How can a small helical protein grip a surface that mixes acidic side chains, tyrosine rings and exposed backbone? This site on a DKNYY family protein from Bacteroidota presents all three, across helices and a loop. Burying charges and backbone groups is costly unless polar partners replace the lost water, while the rings invite nonpolar contact.

Target sequence: MTKNKPLTSLKIAGIVLLNLIIQSCHSQNFDLATLKLPVPESSITSKFKLEDDKFLVANLSQYSSLEKEALYFGGKSLYGSIDNSPTTSYLANGVKFFIDQKTKQIEAYRLGIKTTAETEKLVKVLEAKLGKTFYYYKDPDMSFRIWELNGITYFLEVNSTTVYNGEHTVSSDLHVVNNKAETFYNYIMAGGFGYYADYLNAKKKSTKKVYTYNDFLNEMKAEGSDYYLKKLVR

Starting minibinder, 71 residues: SEARRFLAEVRDIAEKGEANPKEVARMLARIVAFFGLEYDKELLEAIEEAKSNEELVELVEEFIEEVEKQL

The predicted pose of the binder on its target:
């Protein structure tokens, strides 16, 4: 019985198809939403040059880019600037990477979006990718959202009253953080996410087997503590 | 400095009566923890237990004055 030729041809076709799939993946644009933090800095620096900002944030070295190729998130381009001024970081959309110099790992990144259209794209992509946020509250000028997935936390701030170079915009700031980068994680929460920090502190002190964000909200309601509760978006 | 700005924001919240003493105490605790600032624990407990907004504001001003000496 000489039935081995069809099997051999199938193996060769399978190998060729697999190579085509691999080559197709290698031709895709870089996309920030696919980064599984922590990730080696070399995986980014092999694709484009980062500017060393010579600056530490929560013990991490800050590196930045304004390049169009570095500004894809979830298949959408976030490239843009106020008044078409792409070389001025104050007016241009950008990304910052936060790197542990001991491990050479990227532990976090920040998208700073100055432009209204790109802010709207970012919000839509985050909701499409991560679903409904469990944490959403609003001040008159600012909104705050958190998503958490697979040991990564997404901290989104949206400023609806931003003015850049005389132009009113809706700007946004997205921090994407490895939860194990605790000093940096706590640094982000010191800003506009202090209510979530209060929850995490209550969770640490709790004797309950499972302590949820809703448990925290019920405790705050029972305490009569409504400063943040009245700002929650339903 | 960022610490001075955050402390001033909490002072404003307390002065306007926008948050209760427990909330104000938690806000101050977060700021000192984030910046690694030393603080008087008994004063923070007094803030948490303040019986009036006037007492709360007085204690908060004392707390901020002491903490800002480190800045």
């Amino acid at each position: 019985m000489t039935k081995n030729k069809p099997l051999t041809s199938l193996k060769i076709a399978g190998i060729v198809l697999l190579n085509l799939i691999i080559q197709s993946c290698h031709s895709q644009n870089f996309d920030l939403a696919t980064l599984k933090l922590p990730v080696p800095e070399s995986s980014i620096t092999s694709k484009f040059k980062l500017e060393d900002d010579k600056f530490l944030v929560a013990n991490l070295s800050q590196y930045s880019s304004l390049e169009k190729e570095a500004l894809y998130f979830g298949g959408k381009s976030l490239y843009g600037s106020i008044d078409n001024s792409p070389t001025t970081s104050y007016l241009a959309n950008g990304v910052k990477f936060f790197i542990d110099q001991k491990t050479k790992q990227i532990e976090a990144y920040r998208l700073g979006i100055k432009t209204t259209a790109e802010t709207e794209k970012l919000v839509k992509v985050l909701e499409a990718k991560l679903g409904k946020t469990f944490y959403y509250y609003k001040d008159p000028d600012m909104s705050f959202r958190i998503w958490e997935l697979n040991g990564i936390t997404y901290f989104l701030e949206v400023n609806s009253t931003t003015v850049y170079n005389g132009e009113h915009t809706v700007s946004s700031d997205l921090h994407v953080v490895n939860n194990k980068a605790e000093t940096f994680y706590n640094y982000i929460m010191a800003g506009g996410f202090g209510y979530y920090a209060d929850y995490l502190n209550a969770k640490k002190k709790s004797t309950k087997k499972v302590y949820t964000y809703n448990d925290f909200l019920n405790e705050m309601k029972a305490e009569g503590s409504d400063y943040y509760l009245k700002k929650l978006v339903r | 400095s960022e610490a001075r700005r955050f402390l001033a924001e909490v002072r404003d919240i307390a002065e306007k009566g926008e948050a209760n003493p427990k909330e104000v105490a938690r806000m101050l605790a977060r700021i000192v923890a984030f910046f690694g600032l030393e603080y008087d624990k008994e004063l923070l407990e007094a803030i948490e237990e303040a019986k009036s907004n006037e007492e709360l504001v007085e204690l908060v001003e004392e707390f901020i004055e002491e903490v800002e000496k480190q800045l």

Nothing is measured in a lab: structures and outcomes alike are computer predictions. Each step changes the best binder so far, called the baseline.

Q: What do p.Glu23Leu and p.Arg30Lys, both in helix 2, do together?

A: The variant ranks far lower and is set aside. In the baseline, binder Glu23 hydrogen-bonds to the backbone of target Asp226 and Tyr227, while binder Arg30 forms a salt bridge with target Asp198. The variant cannot be placed reliably, and this step cannot separate the two changes.

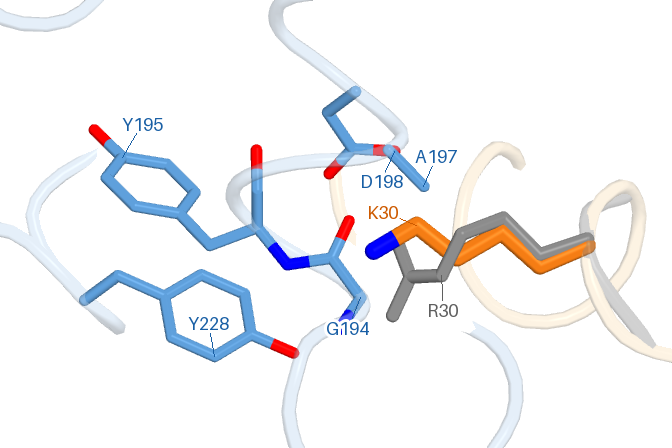
Here p.Arg30Lys is overlaid on the baseline pose, with the old side chain gray, the new one orange, and target residues, including Asp198 and Tyr228, blue. Throughout, dashed lines are the polar contacts of just the one model drawn; the discussion ignores those that don't recur across predictions.

Q: What happens with p.Glu23Asn?

A: Predicted affinity falls sharply. Besides bonding to backbone, binder Glu23 rests against target Ser225 and Tyr227, whereas the variant has no convincing fit. Asparagine is shorter and neutral, so it may fail to reach the same loop atoms.

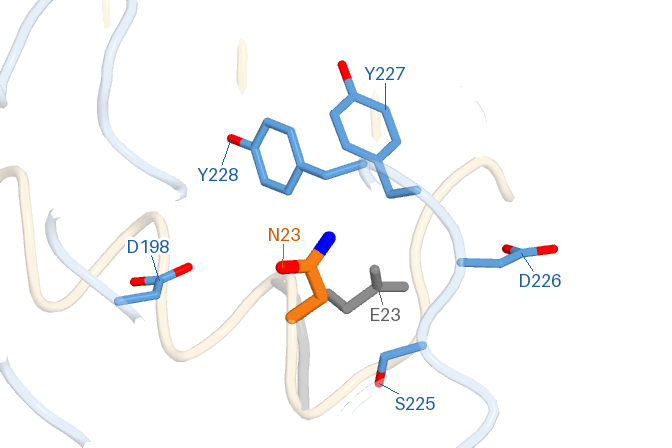
An overlay on the baseline pose shows p.Glu23Asn beside target Ser225, Asp226 and Tyr227.

Q: And p.Arg30Lys alone?

A: It is predicted to weaken binding greatly. Binder Arg30 pairs with target Asp198, hydrogen-bonds to Tyr228 and lies against Gly194. No dependable complex emerges with lysine, which keeps the charge but probably cannot span these partners as arginine's broad guanidinium group does.

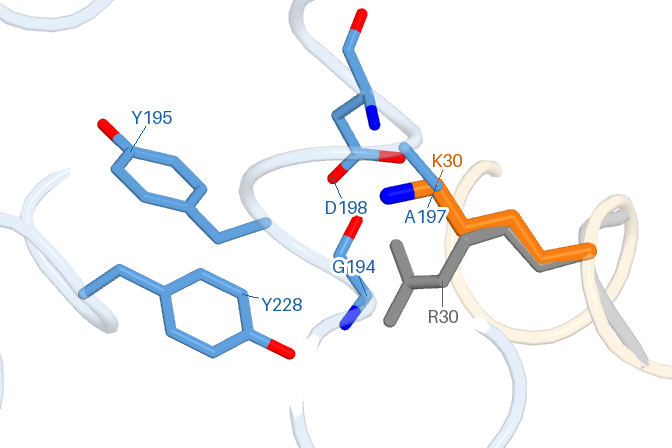
Target Gly194, Asp198 and Tyr228 surround p.Arg30Lys, overlaid on the baseline pose.

Q: How does p.Ile13Val, in helix 1, fare?

A: It ranks higher and becomes the baseline. Both side chains lean on target Tyr227, offering its ring a branched nonpolar surface. Valine is one carbon smaller, but the contacts do not explain the gain.

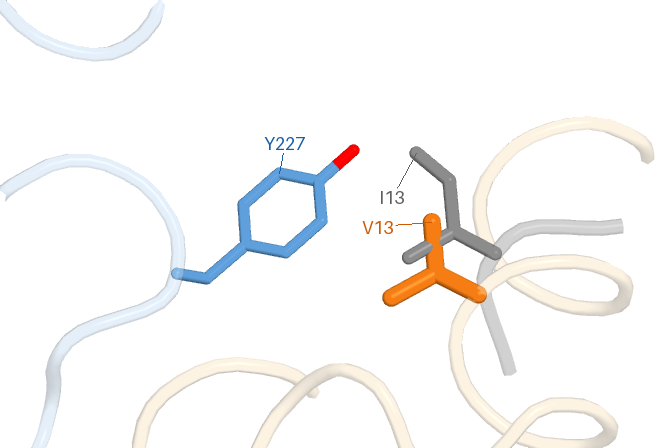
The change p.Ile13Val appears beside target Tyr227.

Q: What follows from p.Glu2Arg, early in helix 1?

A: The variant is much less likely to bind, by the model. Binder Glu2 has no consistent contact with the target, and the variant's placement is uncertain, so contacts cannot account for this response to reversing the charge.

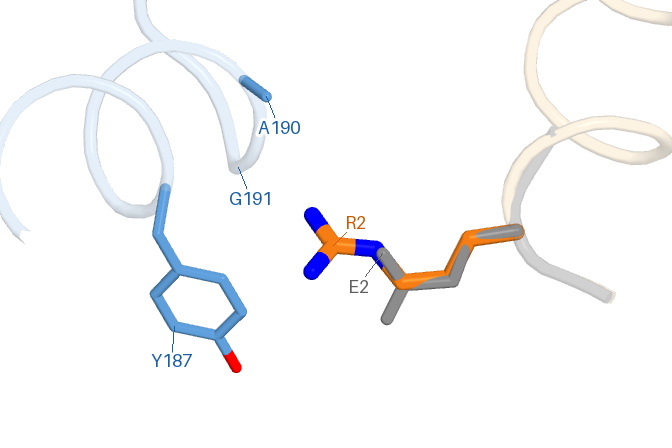
Overlaid on the baseline pose, p.Glu2Arg is shown with target Tyr187, Ala190 and Gly191.

Q: What about p.Lys22Tyr, in helix 2?

A: It ranks far worse. Binder Lys22 lies against target Glu223, and the tyrosine variant finds no trustworthy position. A flexible, positive side chain plausibly suits this acidic neighbour better than a bulky neutral ring.

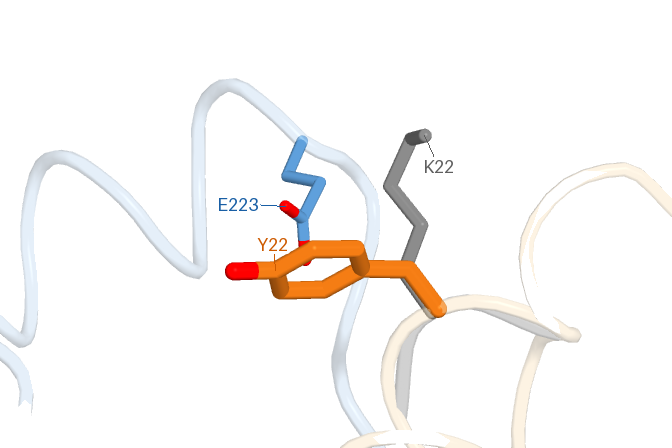
Target Glu223 is drawn with p.Lys22Tyr, overlaid on the baseline pose.

Q: How does the design respond to p.Arg30Thr?

A: Predicted affinity falls steeply. The bound arrangement is unresolved, but short, uncharged threonine seems unable to replace arginine's links to target Asp198 and Tyr228.

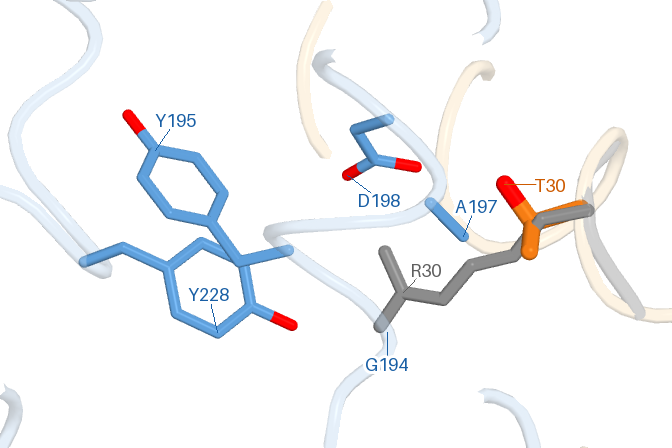
An overlay on the baseline pose places p.Arg30Thr near target Asp198 and Tyr228.

Q: What does p.Glu18Arg do in the loop between helices 1 and 2?

A: It ranks much lower. Binder Glu18 rests on target Tyr227, but arginine keeps no lasting contact. The binder shifts, its Glu23 losing the hydrogen bond to the backbone of target Asp226 and its Phe34 leaving target Asn186. The longer, positive side chain may disturb how the whole binder sits.

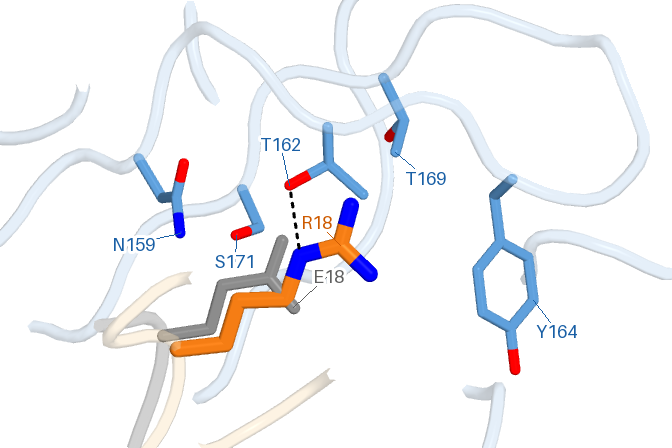
With the old binder overlaid on the new pose, p.Glu18Arg appears with target Asn159, Thr162, Tyr164, Thr169 and Ser171.

Q: What is the effect of p.Glu23Asp?

A: It is predicted to weaken binding severely. Aspartate keeps the charge but is one methylene shorter, and yields no credible complex. Taken with asparagine, this suggests that reaching the backbone of target Asp226 and Tyr227 takes glutamate's length.

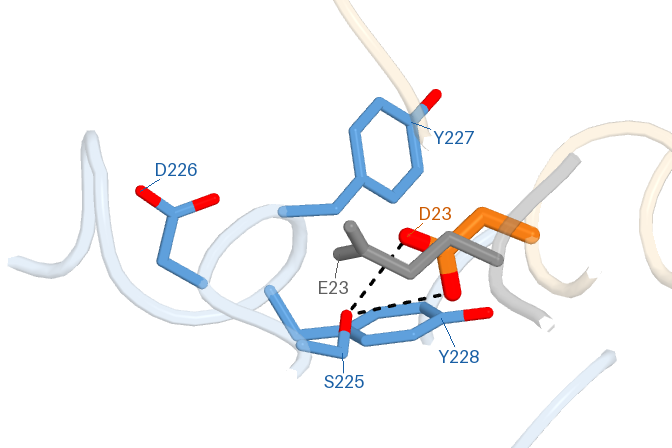
The change p.Glu23Asp is shown with target Ser225, Asp226, Tyr227 and Tyr228.

Q: What if p.Ala19Met, in the loop, accompanies p.Arg30Thr?

A: The pair ranks far worse. Binder Ala19 normally touches target Tyr227, but the variant's contacts cannot be trusted. The threonine change already does badly alone on this baseline, so methionine's own effect is unknown.

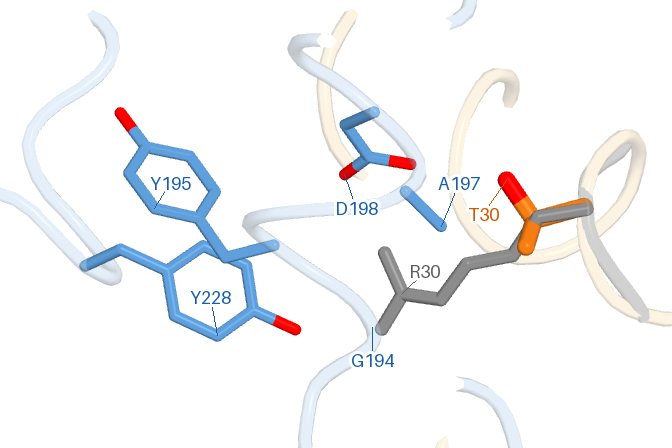
From this pair, p.Arg30Thr is overlaid on the baseline pose near target Gly194, Asp198 and Tyr228.

Q: How does p.Ala19Gly compare with the baseline?

A: By the model, it is far less likely to bind. Glycine removes the methyl group that meets target Tyr227 and may loosen the binder's loop. Either could matter, though there is no reliable structure to check.

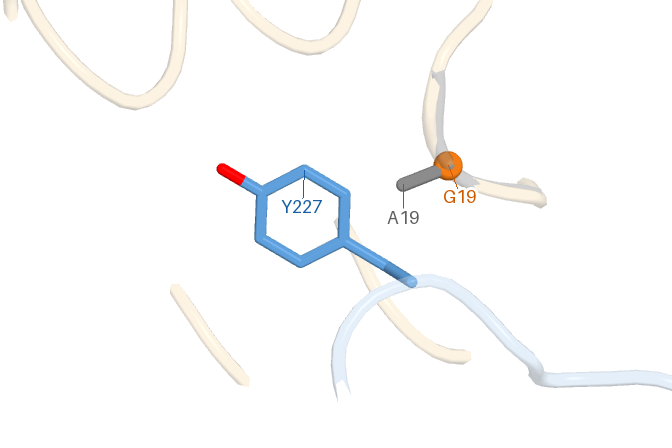
Target Tyr227 appears beside p.Ala19Gly, overlaid on the baseline pose.

Q: What comes of p.Phe6Leu, in helix 1?

A: Predicted affinity rises, and the change joins Val13 in the baseline. Binder Phe6 sits against target Ala190, which leucine only grazes. Meanwhile binder Phe34 trades contact with target Tyr187 for Met189 and Ala197. The smaller residue may let that ring settle onto a more favorable nonpolar patch.

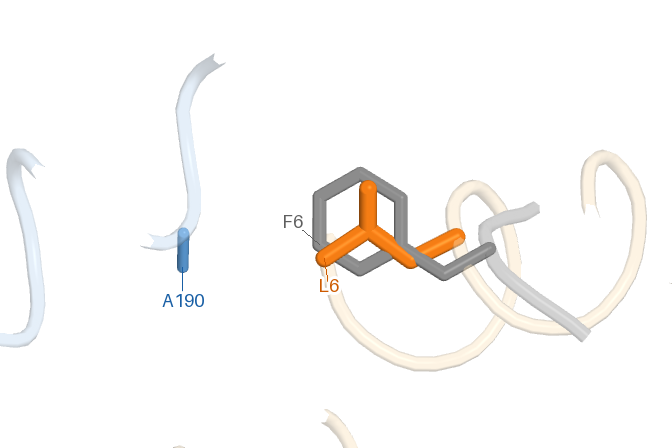
The change p.Phe6Leu is drawn with target Ala190.

Q: Where does p.Glu18Asp rank?

A: It ranks far lower. The variant has no well-defined placement. Since the charge is unchanged, aspartate may simply offer too short a carbon chain to lie against target Tyr227 as glutamate does.

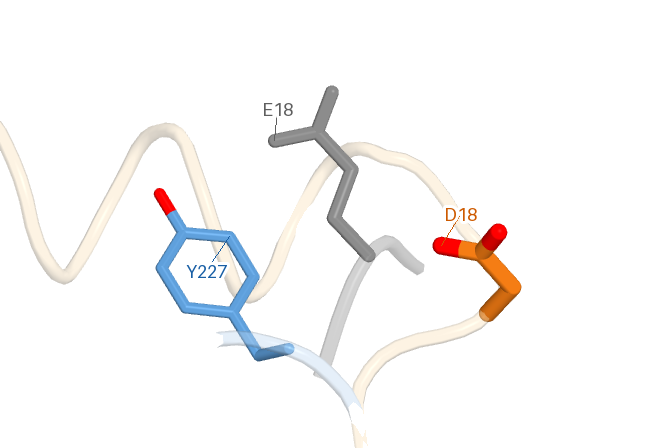
An overlay on the baseline pose shows p.Glu18Asp with target Tyr227.

Q: What happens when p.Glu2Arg and p.Val13Ile are combined?

A: The pair is predicted to strengthen binding, and both enter the baseline. Binder Glu2 only brushes target Ala190, whereas Arg2 lies against target Tyr187 and hydrogen-bonds to its backbone. Binder Ile13, like valine, contacts target Tyr227. Earlier, with Phe6 present, Arg2 ranks far below glutamate and Ile13 below valine. Context evidently matters, perhaps through Leu6, but neither change can take the credit alone.

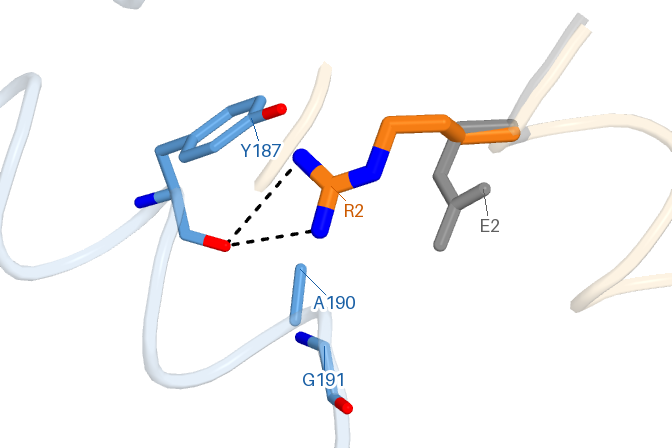
From this pair, p.Glu2Arg appears with target Tyr187, Ala190 and Gly191.

Q: What does p.Arg30Phe bring?

A: Predicted affinity falls a long way. Binder Arg30 now hydrogen-bonds to the backbone of target Gly194 as well as engaging Asp198 and Tyr228. Phenylalanine supplies bulk without charge or hydrogen-bond donors, a likely reason that no convincing fit appears.

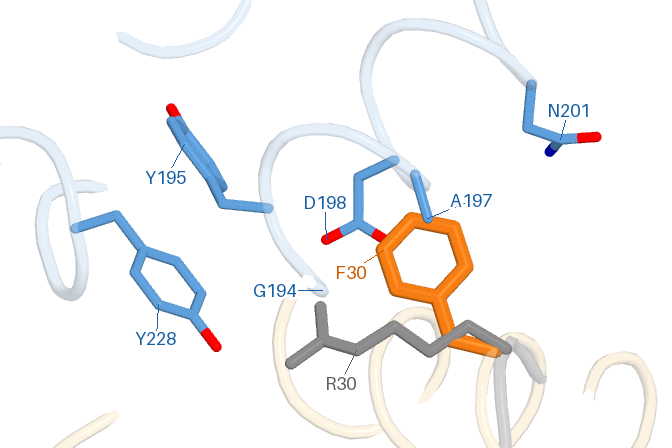
Overlaid on the baseline pose, p.Arg30Phe is shown among target Gly194, Asp198, Asn201 and Tyr228.

Q: How does p.Glu18Leu fare?

A: It ranks about level, so the baseline keeps Glu18. Leucine, like glutamate, rests on target Tyr227. Alongside aspartate and arginine, this suggests that a medium-length side chain with enough nonpolar surface matters more here than negative charge.

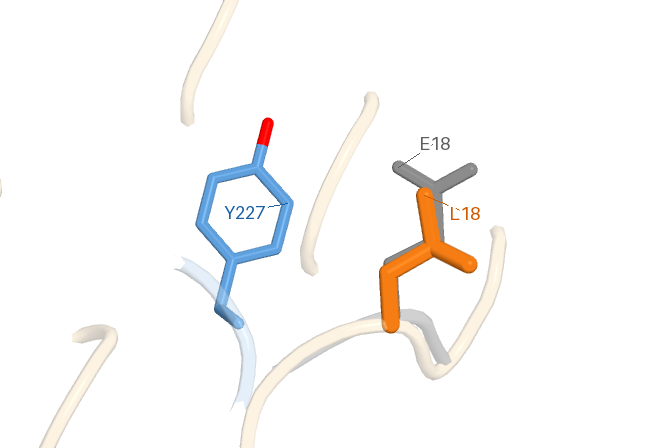
The change p.Glu18Leu is shown beside target Tyr227.

The best design overall ranks far higher than the start. It carries p.Glu2Arg and p.Phe6Leu, with position 13 back at isoleucine.

Final sequence: SRARRLLAEVRDIAEKGEANPKEVARMLARIVAFFGLEYDKELLEAIEEAKSNEELVELVEEFIEEVEKQL

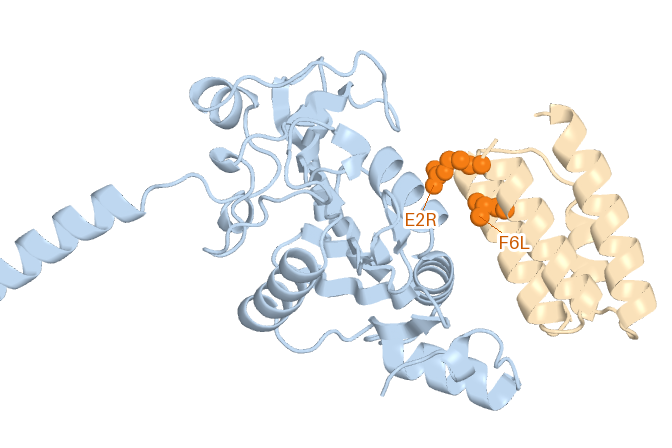
The whole final complex shows the target in pale blue and the binder in pale orange, with orange spheres for the side chains of p.Glu2Arg and p.Phe6Leu.

For this target, the predictions favor long polar side chains on binder helix 2: Arg30 to engage target Asp198, Tyr228 and Gly194, and Glu23 to reach the target loop's backbone despite the like charge of Asp226. Binder Lys22 is preferred to tyrosine beside target Glu223. Binder Arg26 forms a salt bridge with that same glutamate and, like binder Asn20, hydrogen-bonds to target Ser225, though neither position is varied.

They also favor nonpolar contact around target Tyr227, supplied by binder Ala19, Met27, isoleucine or valine at 13, and glutamate or leucine at 18. At the target's helices, the preferred arrangement has binder Leu6, with Phe34 against target Met189 and Ala197. Binder Arg2 is favored only in the design that also has Leu6 and Ile13. The predictions argue against replacing binder Arg30, even with lysine, shortening Glu23, putting glycine at 19, or placing aspartate or arginine at 18.